Student: The target is a BFN domain-containing protein from a Marinimicrobia bacterium, possibly just one domain of it, and the binder is a nanobody.

Target: MKLVDIKKISHDPRSKGYLVTLKSFEDSHSIDILVGTKDAKQISLAKEGINLPRPSTHDLLLNIVDSFDIKIKKIIITDYKSSTYYSKIVLYNTSMGEIQVDCRPSDGMIISLKSEAPIYISENLFNILSIDDTPPYKVSQNIQVESTSSLKKLNKELGEAIIAEEYEIAARLRDEISALSKKSIKK

Starting nanobody: QVQLVESGGGSVQAGGSLRLSCAASGSIISKYTMGWYRQAPGKQRELVAAISRYGTTRYADFVKGRFTISRDNAKNTVYLQMNSLKPEDTAVYYCKASTLIVRSPGGADDYWGQGTQVTVSS

Computed backbone of the complex, before any changes:
């Protein structure tokens, strides 16, 4: 599994949504995940540590979990199928041990930011979707590169992504100097 | 790396009251679920009261409305108001800070104070 950080959130005019950039801690690779406006707002509030006067749905969820001594171990983005990302919240408590609960990546990211739980991406998914920004070329060239194996499905989905946002999804390559270099962190 | 220091313990006659305080340093308690535990000689440490990061409280059954946990995040302090004390409340009382996450295998992310003695004489 690849440990990632939420680097930035940027508006995507073409989809009318937002791209959340997840940057690997270990190398120059990143991925972008499209989220809706409401989720992007919640991610932004959580990232800035802003608490509203009344609890959000995610605040309520965390309070319920906390009230029953359930711990959050991590969030894992596990799969991408039919233009949909899949993820799990890994929970633990003494009586039940470890369990994994399905969630949307947007909810997982909000929970991660509010709880400080780490976010991981499965190795297979990261190797397929991430862009290496180490070479002097931009990732847009890499996206134009045809691939053979993983591949026929990926070609179709990436073709659609390239046409739709030829620039923003290709921006998965956002540099390794991640959101960690943002305000609270020099990273 | 939160450090917790309990105070307010002591001796009191049955029916009396004490207010325990747990002052935190090195981190802000708004990040933590805070709790009070107690351990009598020869017994296991047991939960007395807990208060979540969002203010939800819970109490052990033996408390029966006699104790109240509260937190003052501005003062970085957690309190246990203990009323109608009984001799069986005699124990060392410990403050605990817990995170929502497991950072280490085995859940070793809890922080404990050194404890304060409460003695209730009949």
């Amino acid at each position: 599994m690849k440990l990632v950080d939420i680097k930035k959130i940027s508006h995507d005019p073409r989809s009318k949504g937002y791209l959340v950039t997840l940057k690997s801690f270990e190398d120059s690779h990143s991925i972008d995940i499209l989220v809706g406006t409401k989720d992007a707002k919640q991610i932004s509030l959580a990232k800035e540590g802003i608490n509203l006067p009344r609890p959000s749905t995610h605040d309520l969820l965390l309070n319920i979990v906390d009230s029953f001594d359930i711990k959050i171990k991590k969030i894992i983005i596990t799969d991408y199928k039919s233009s949909t990302y899949y993820s799990k919240i890994v929970l633990y408590n003494t009586s039940m041990g470890e369990i994994q609960v399905d969630c949307r990546p947007s909810d997982g990211m909000i929970i991660s930011l509010k709880s400080e739980a780490p976010i991981y991406i499965s190795e297979n998914l990261f190797n397929i979707l991430s862009i290496d920004d180490t070479p002097p070329y931009k990732v847009s060239q890499n996206i134009q590169v045809e691939s053979t194996s993983s591949l026929k499905k990926l070609n179709k989905e990436l073709g659609e992504a390239i046409i739709a946002e030829e620039y923003e999804i290709a921006a998965r390559l956002r540099d390794e100097i991640s959101a960690l270099s943002k305000k609270s962190i020099k990273k | 790396q939160v450090q917790l220091v309990e105070s307010g313990g002591g001796s009191v006659q049955a029916g009396g009251s004490l207010r325990l305080s747990c002052a935190a340093s090195g981190s802000i308690i708004s990040k933590y679920t805070m709790g009070w535990y107690r351990q009598a000689p020869g017994k296991q440490r047991e939960l007395v009261a807990a208060i979540s990061r969002y203010g939800t409280t819970r109490y052990a059954d033996f408390v029966k409305g006699r104790f109240t946990i509260s937190r003052d995040n501005a003062k970085n302090t957690v309190y246990l108001q203990m009323n109608s004390l009984k001799p069986e409340d005699t124990a060392v009382y410990y403050c605990k800070a817990s995170t929502l996450i497991v950072r280490s295998p085995g859940g070793a992310d809890d922080y404990w104070g050194q404890g304060t003695q409460v003695t209730v004489s009949s």

Which part of the target matters here?

Tutor: The site includes a helical stretch from Asp59 to Ser67, a strand from Lys71 to Lys73, and the segment from Lys114 to Pro118. Every structure and binding outcome here is computed, with nothing measured. Nanobody residues are numbered sequentially, without an antibody scheme. The starting design is our baseline, and it has no reliable pose on the target.

Student: What happens with binder Thr33 to Tyr in CDR1 and Tyr54 to Arg in CDR2?

Tutor: Predicted affinity falls. Neither design docks convincingly, so contacts cannot explain why.

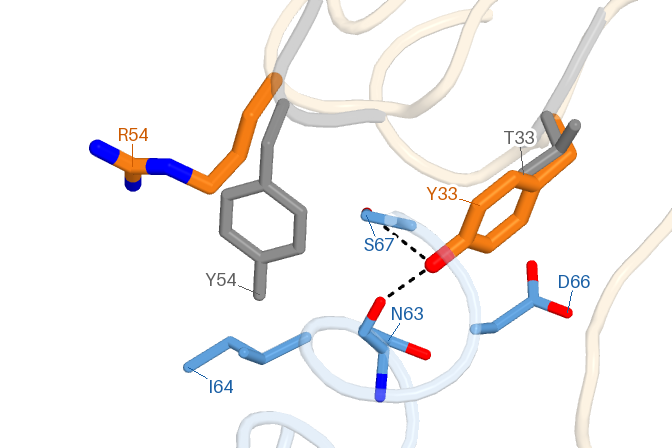
Binder Thr33 to Tyr and Tyr54 to Arg near target Asn63, Asp66 and Ser67, with old side chains gray, new ones orange and target residues blue. Dashes in these pictures mark polar contacts in a single prediction; a bond that most other predictions lack is treated as absent in the text.

Student: And binder Arg58 to Ser in CDR2 with Leu100 to Asn in CDR3?

Tutor: That also lowers predicted affinity. A charge and a hydrophobic side chain are removed, but the placement is too uncertain to assign either a partner.

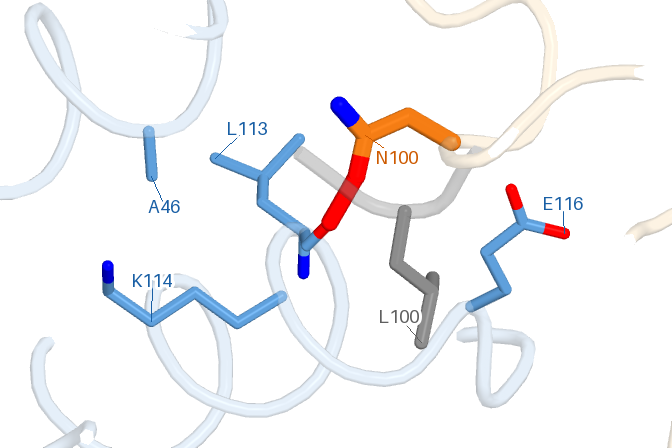
Binder Leu100 to Asn, with target Ala46, Leu113, Lys114 and Glu116.

Student: What about Ile101 to Asn and Val102 to Leu in the binder's CDR3?

Tutor: Predicted affinity drops below the baseline's, and there is still no dependable interface to interpret.

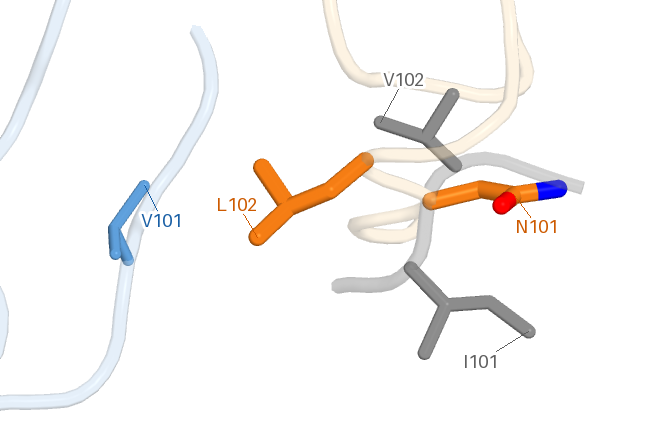
Binder Ile101 to Asn and Val102 to Leu, with the target's own Val101.

Student: Suppose the binder takes Lys31 to Tyr in CDR1 and Thr56 to Asn in CDR2?

Tutor: The pair brings a fall in predicted affinity. With the pose unresolved, the cause stays open.

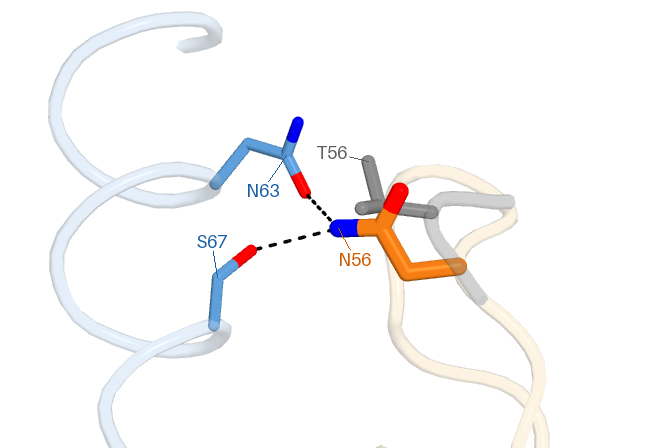
Binder Thr56 to Asn, with target Asn63 and Ser67.

Student: How do binder Ile101 to Tyr and Asp110 to Ile fare?

Tutor: Predicted affinity goes down. CDR3 gains an aromatic ring and loses a negative charge without settling on the target.

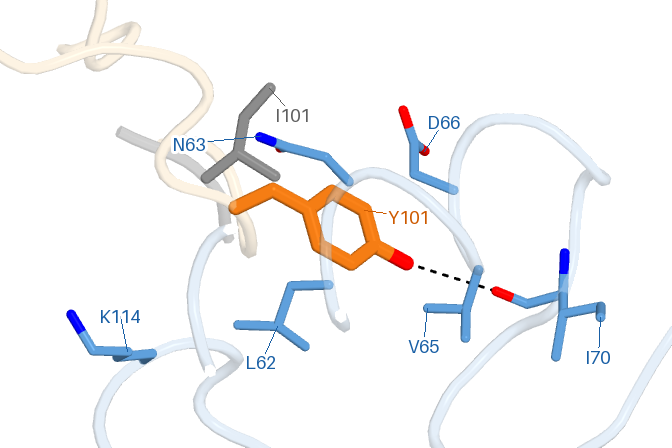
Binder Ile101 to Tyr, with target Leu62, Val65, Asp66 and Lys114.

Student: And Arg53 to Gln with Arg58 to Phe in the binder's CDR2?

Tutor: Again predicted affinity falls, with no trustworthy contacts to account for it. Comparisons between such uncertain poses say little about individual positions. The starting design remains the baseline.

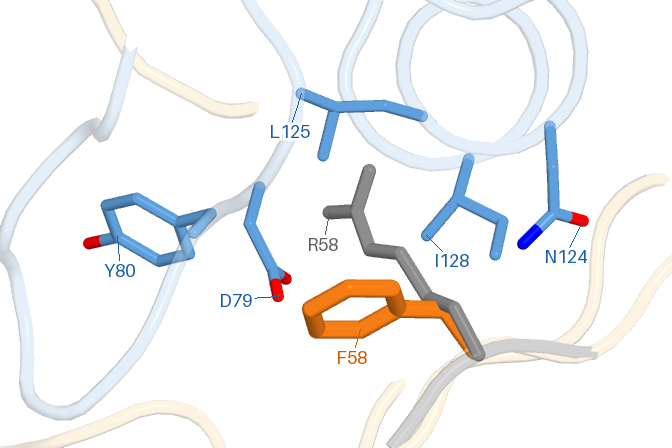
Binder Arg58 to Phe, with target Asp79, Tyr80, Leu125 and Ile128.

Student: What do Thr99 to Pro and Ile101 to Val do in the binder's CDR3?

Tutor: Predicted affinity rises sharply, and a credible pose appears. The backbone of binder Pro99 hydrogen-bonds to target Lys71, while binder Val101 rests against target Ser115 and Ala117. Proline may restrict the loop to a suitable shape, and the smaller valine may fit that surface more easily. Their contributions cannot be separated, and both enter the baseline.

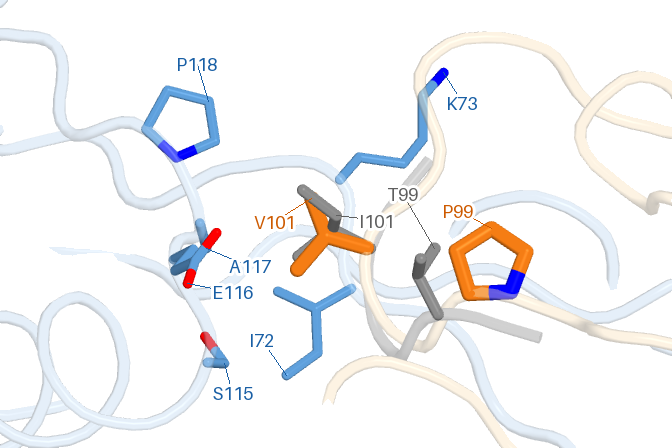
Binder Thr99 to Pro and Ile101 to Val, with target Ile72, Ser115, Ala117 and Pro118.

Student: From there, what about binder Arg58 to Leu and, in CDR3, Ser98 to Thr?

Tutor: Predicted affinity falls steeply, and the pose becomes unreliable. In the baseline, binder Arg58 only grazes target Ser67 and Asp69, and binder Ser98 only grazes target Lys71. Such light contacts do not explain the loss, though removing a positive charge near an acid or disturbing the base of CDR3 might contribute.

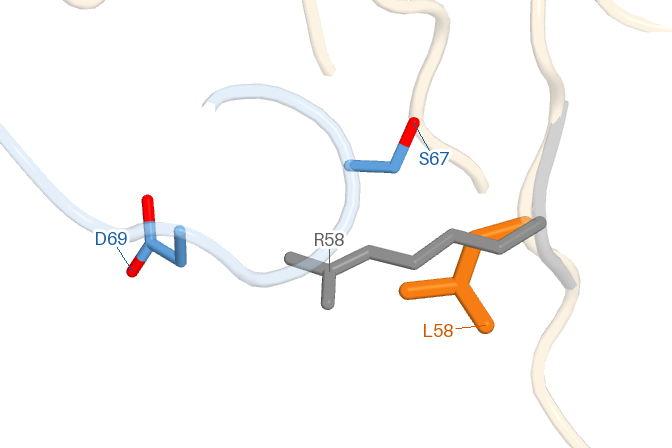
Binder Arg58 to Leu, with target Ser67 and Asp69.

Student: How about binder Thr33 to Arg with Leu100 to Trp?

Tutor: This design raises predicted affinity. Binder Thr33 hydrogen-bonds to target Asp66, whereas the longer, positive Arg33 bonds to that residue's backbone, lies against it and forms a salt bridge with target Asp69. Binder Trp100 keeps the leucine's contacts with target Asp66 and Ile72, including a hydrogen bond between its backbone and that of Ile72. Its broad ring also reaches target Leu62 and Ser115.

Elsewhere, salt bridges form from binder Arg53 to target Asp66 and from binder Asp110 to target Lys71. Binder Arg53 loses its hydrogen bond to the target's Lys114 backbone, Pro99 its bond to target Lys71, and Val101 its contact with target Ser115. Better charge pairing and wider packing plausibly outweigh those losses. Both mutations carry forward.

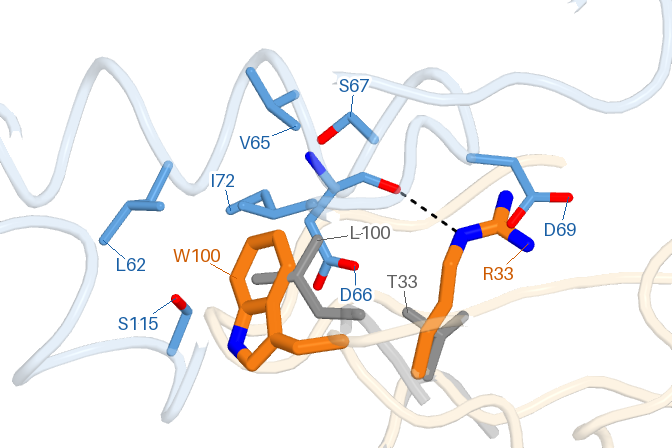
Binder Thr33 to Arg and Leu100 to Trp, with target Leu62, Asp66, Asp69, Ile72 and Ser115.

Student: What follows from binder Thr56 to His and, in CDR3, Pro105 to Met?

Tutor: A large fall in predicted affinity, with no convincing pose left. Binder Thr56 hydrogen-bonds to target Asn63 in the baseline, while binder Pro105 just brushes target Tyr92. The bulkier histidine may spoil that bond, or losing proline may loosen CDR3.

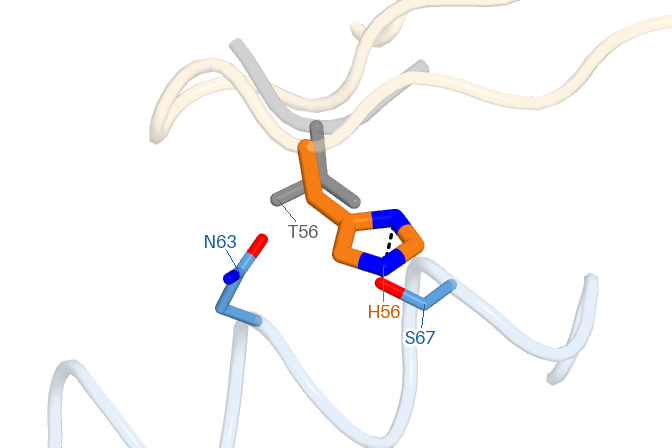
Binder Thr56 to His, with target Asn63 and Ser67.

Student: And binder Tyr54 to Met with Val102 to Pro?

Tutor: Predicted affinity rises. Like the tyrosine, binder Met54 touches target Asp59 and Asn63, but it trades target Leu62 for Pro55. Binder Pro102 keeps the valine's contact with target Lys71 and exchanges target Tyr92 for Lys73. Flexible methionine may follow this surface better than a rigid ring, and proline may steady CDR3 beside the strand. Either could be responsible, and both join the baseline.

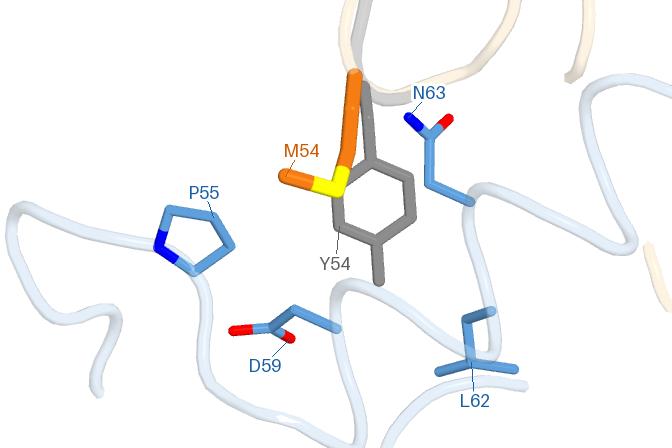
Binder Tyr54 to Met, with target Pro55, Asp59, Leu62 and Asn63.

Student: What happens with Ser52 to Gly and Met54 to Phe in the binder's CDR2?

Tutor: They lower predicted affinity. Binder Ser52 hydrogen-bonds to target Asn63 and sits against target Asp66. Glycine has no hydroxyl for that bond and hardly reaches Asp66. Binder Phe54 returns to target Leu62 at the expense of Pro55, and binder Arg33 loses its packing against target Asp66. The missing hydrogen bond is a plausible cause, though the ring may share the blame.

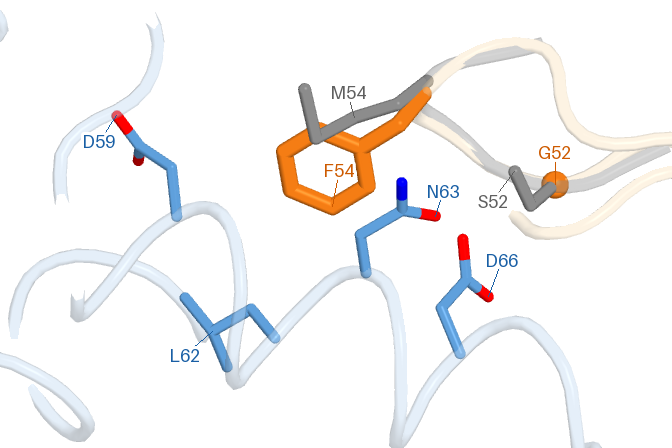
Binder Ser52 to Gly and Met54 to Phe, with target Asp59, Leu62, Asn63 and Asp66.

Student: How does the binder do with Pro99 to Leu and Trp100 to Phe?

Tutor: Its predicted affinity falls. In this baseline, binder Trp100 contacts target Leu62, Val65, Asp66, Ile72 and Ser115, and phenylalanine keeps all of them, along with the backbone bond. Binder Leu99 even gains a backbone hydrogen bond to target Lys71, which Pro99 now only skims. However, the salt bridge from binder Lys31 to target Glu116 disappears. That loss, a looser loop or a smaller ring could each matter.

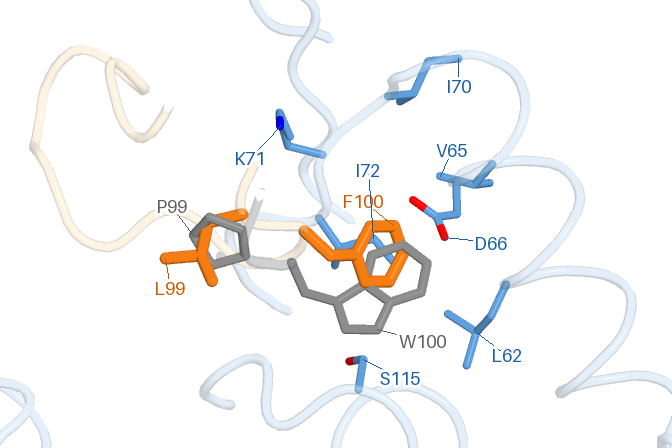
Binder Pro99 to Leu and Trp100 to Phe, with target Leu62, Val65, Lys71 and Ile72.

Student: What about binder Thr56 to Gly and Pro102 to Trp?

Tutor: Predicted affinity drops a long way, and the binder's placement turns uncertain. Glycine cannot reproduce the threonine's side-chain hydrogen bonding near target Asn63, and tryptophan may be too large where proline meets target Lys71 and Lys73. Neither effect is isolated.

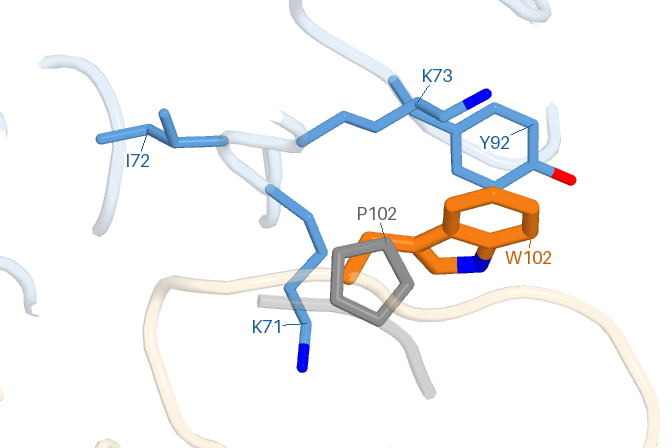
Binder Pro102 to Trp, with target Lys71, Ile72, Lys73 and Tyr92.

Student: And Trp100 to Tyr with Gly106 to Thr in the binder's CDR3?

Tutor: Predicted affinity falls heavily, and the pose moves. Binder Tyr100 retains the backbone bond to target Ile72 and most of the packing, but loses target Val65. Binder Gly106 has no consistent partner, and Thr106 only brushes target Tyr92. The tyrosine hydroxyl may suit this partly hydrophobic patch poorly, or threonine may disfavor a loop shape that glycine allows. The baseline stands.

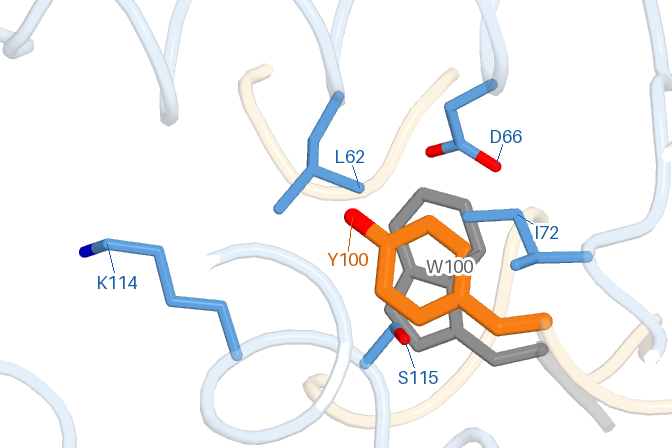
Binder Trp100 to Tyr, with target Leu62, Asp66, Ile72, Lys114 and Ser115.

Student: Which design is best overall?

Tutor: The one carrying Thr33 to Arg, Tyr54 to Met, Thr99 to Pro, Leu100 to Trp, Ile101 to Val and Val102 to Pro. Its predicted affinity is far above the starting design's, and its interface is modelled with confidence.

Its sequence: QVQLVESGGGSVQAGGSLRLSCAASGSIISKYRMGWYRQAPGKQRELVAAISRMGTTRYADFVKGRFTISRDNAKNTVYLQMNSLKPEDTAVYYCKASPWVPRSPGGADDYWGQGTQVTVSS

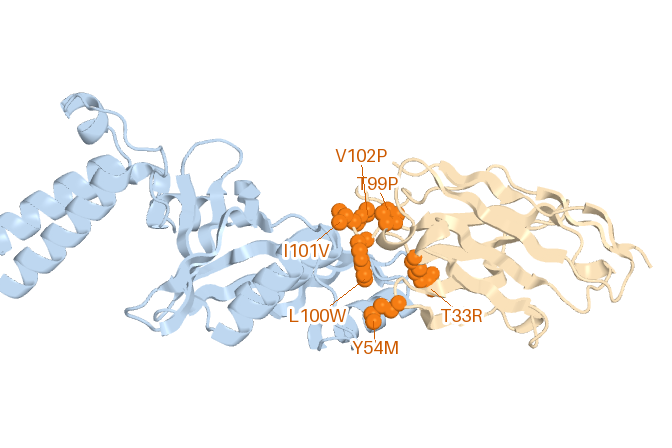
The final complex, with the target pale blue, the binder pale orange and side chains that differ from the start as orange spheres.

Student: So what does this target want from a binder?

Tutor: The predictions favor a large, mostly nonpolar ring at binder position 100, with tryptophan covering target Leu62, Val65 and Ile72 and pairing its backbone with the strand. Compact residues flank it: Pro99, Val101 against target Ala117 and Pro118, and Pro102 against target Lys71 and Lys73.

They also favor complementary charges, with binder Lys31, Arg33 and Arg53 facing target Glu116, Asp69 and Asp66 respectively, and binder Asp110 facing target Lys71. In CDR2, small hydroxyl-bearing Ser52 and Thr56 bond to target Asn63, while flexible Met54 reaches target Pro55.

Because the mutations come in pairs, rules for single positions are inferences. Still, the predictions argue against removing the hydroxyls at binder positions 52 and 56, giving up Arg58, swapping Trp100 for a smaller ring, or replacing the CDR3 prolines with larger residues.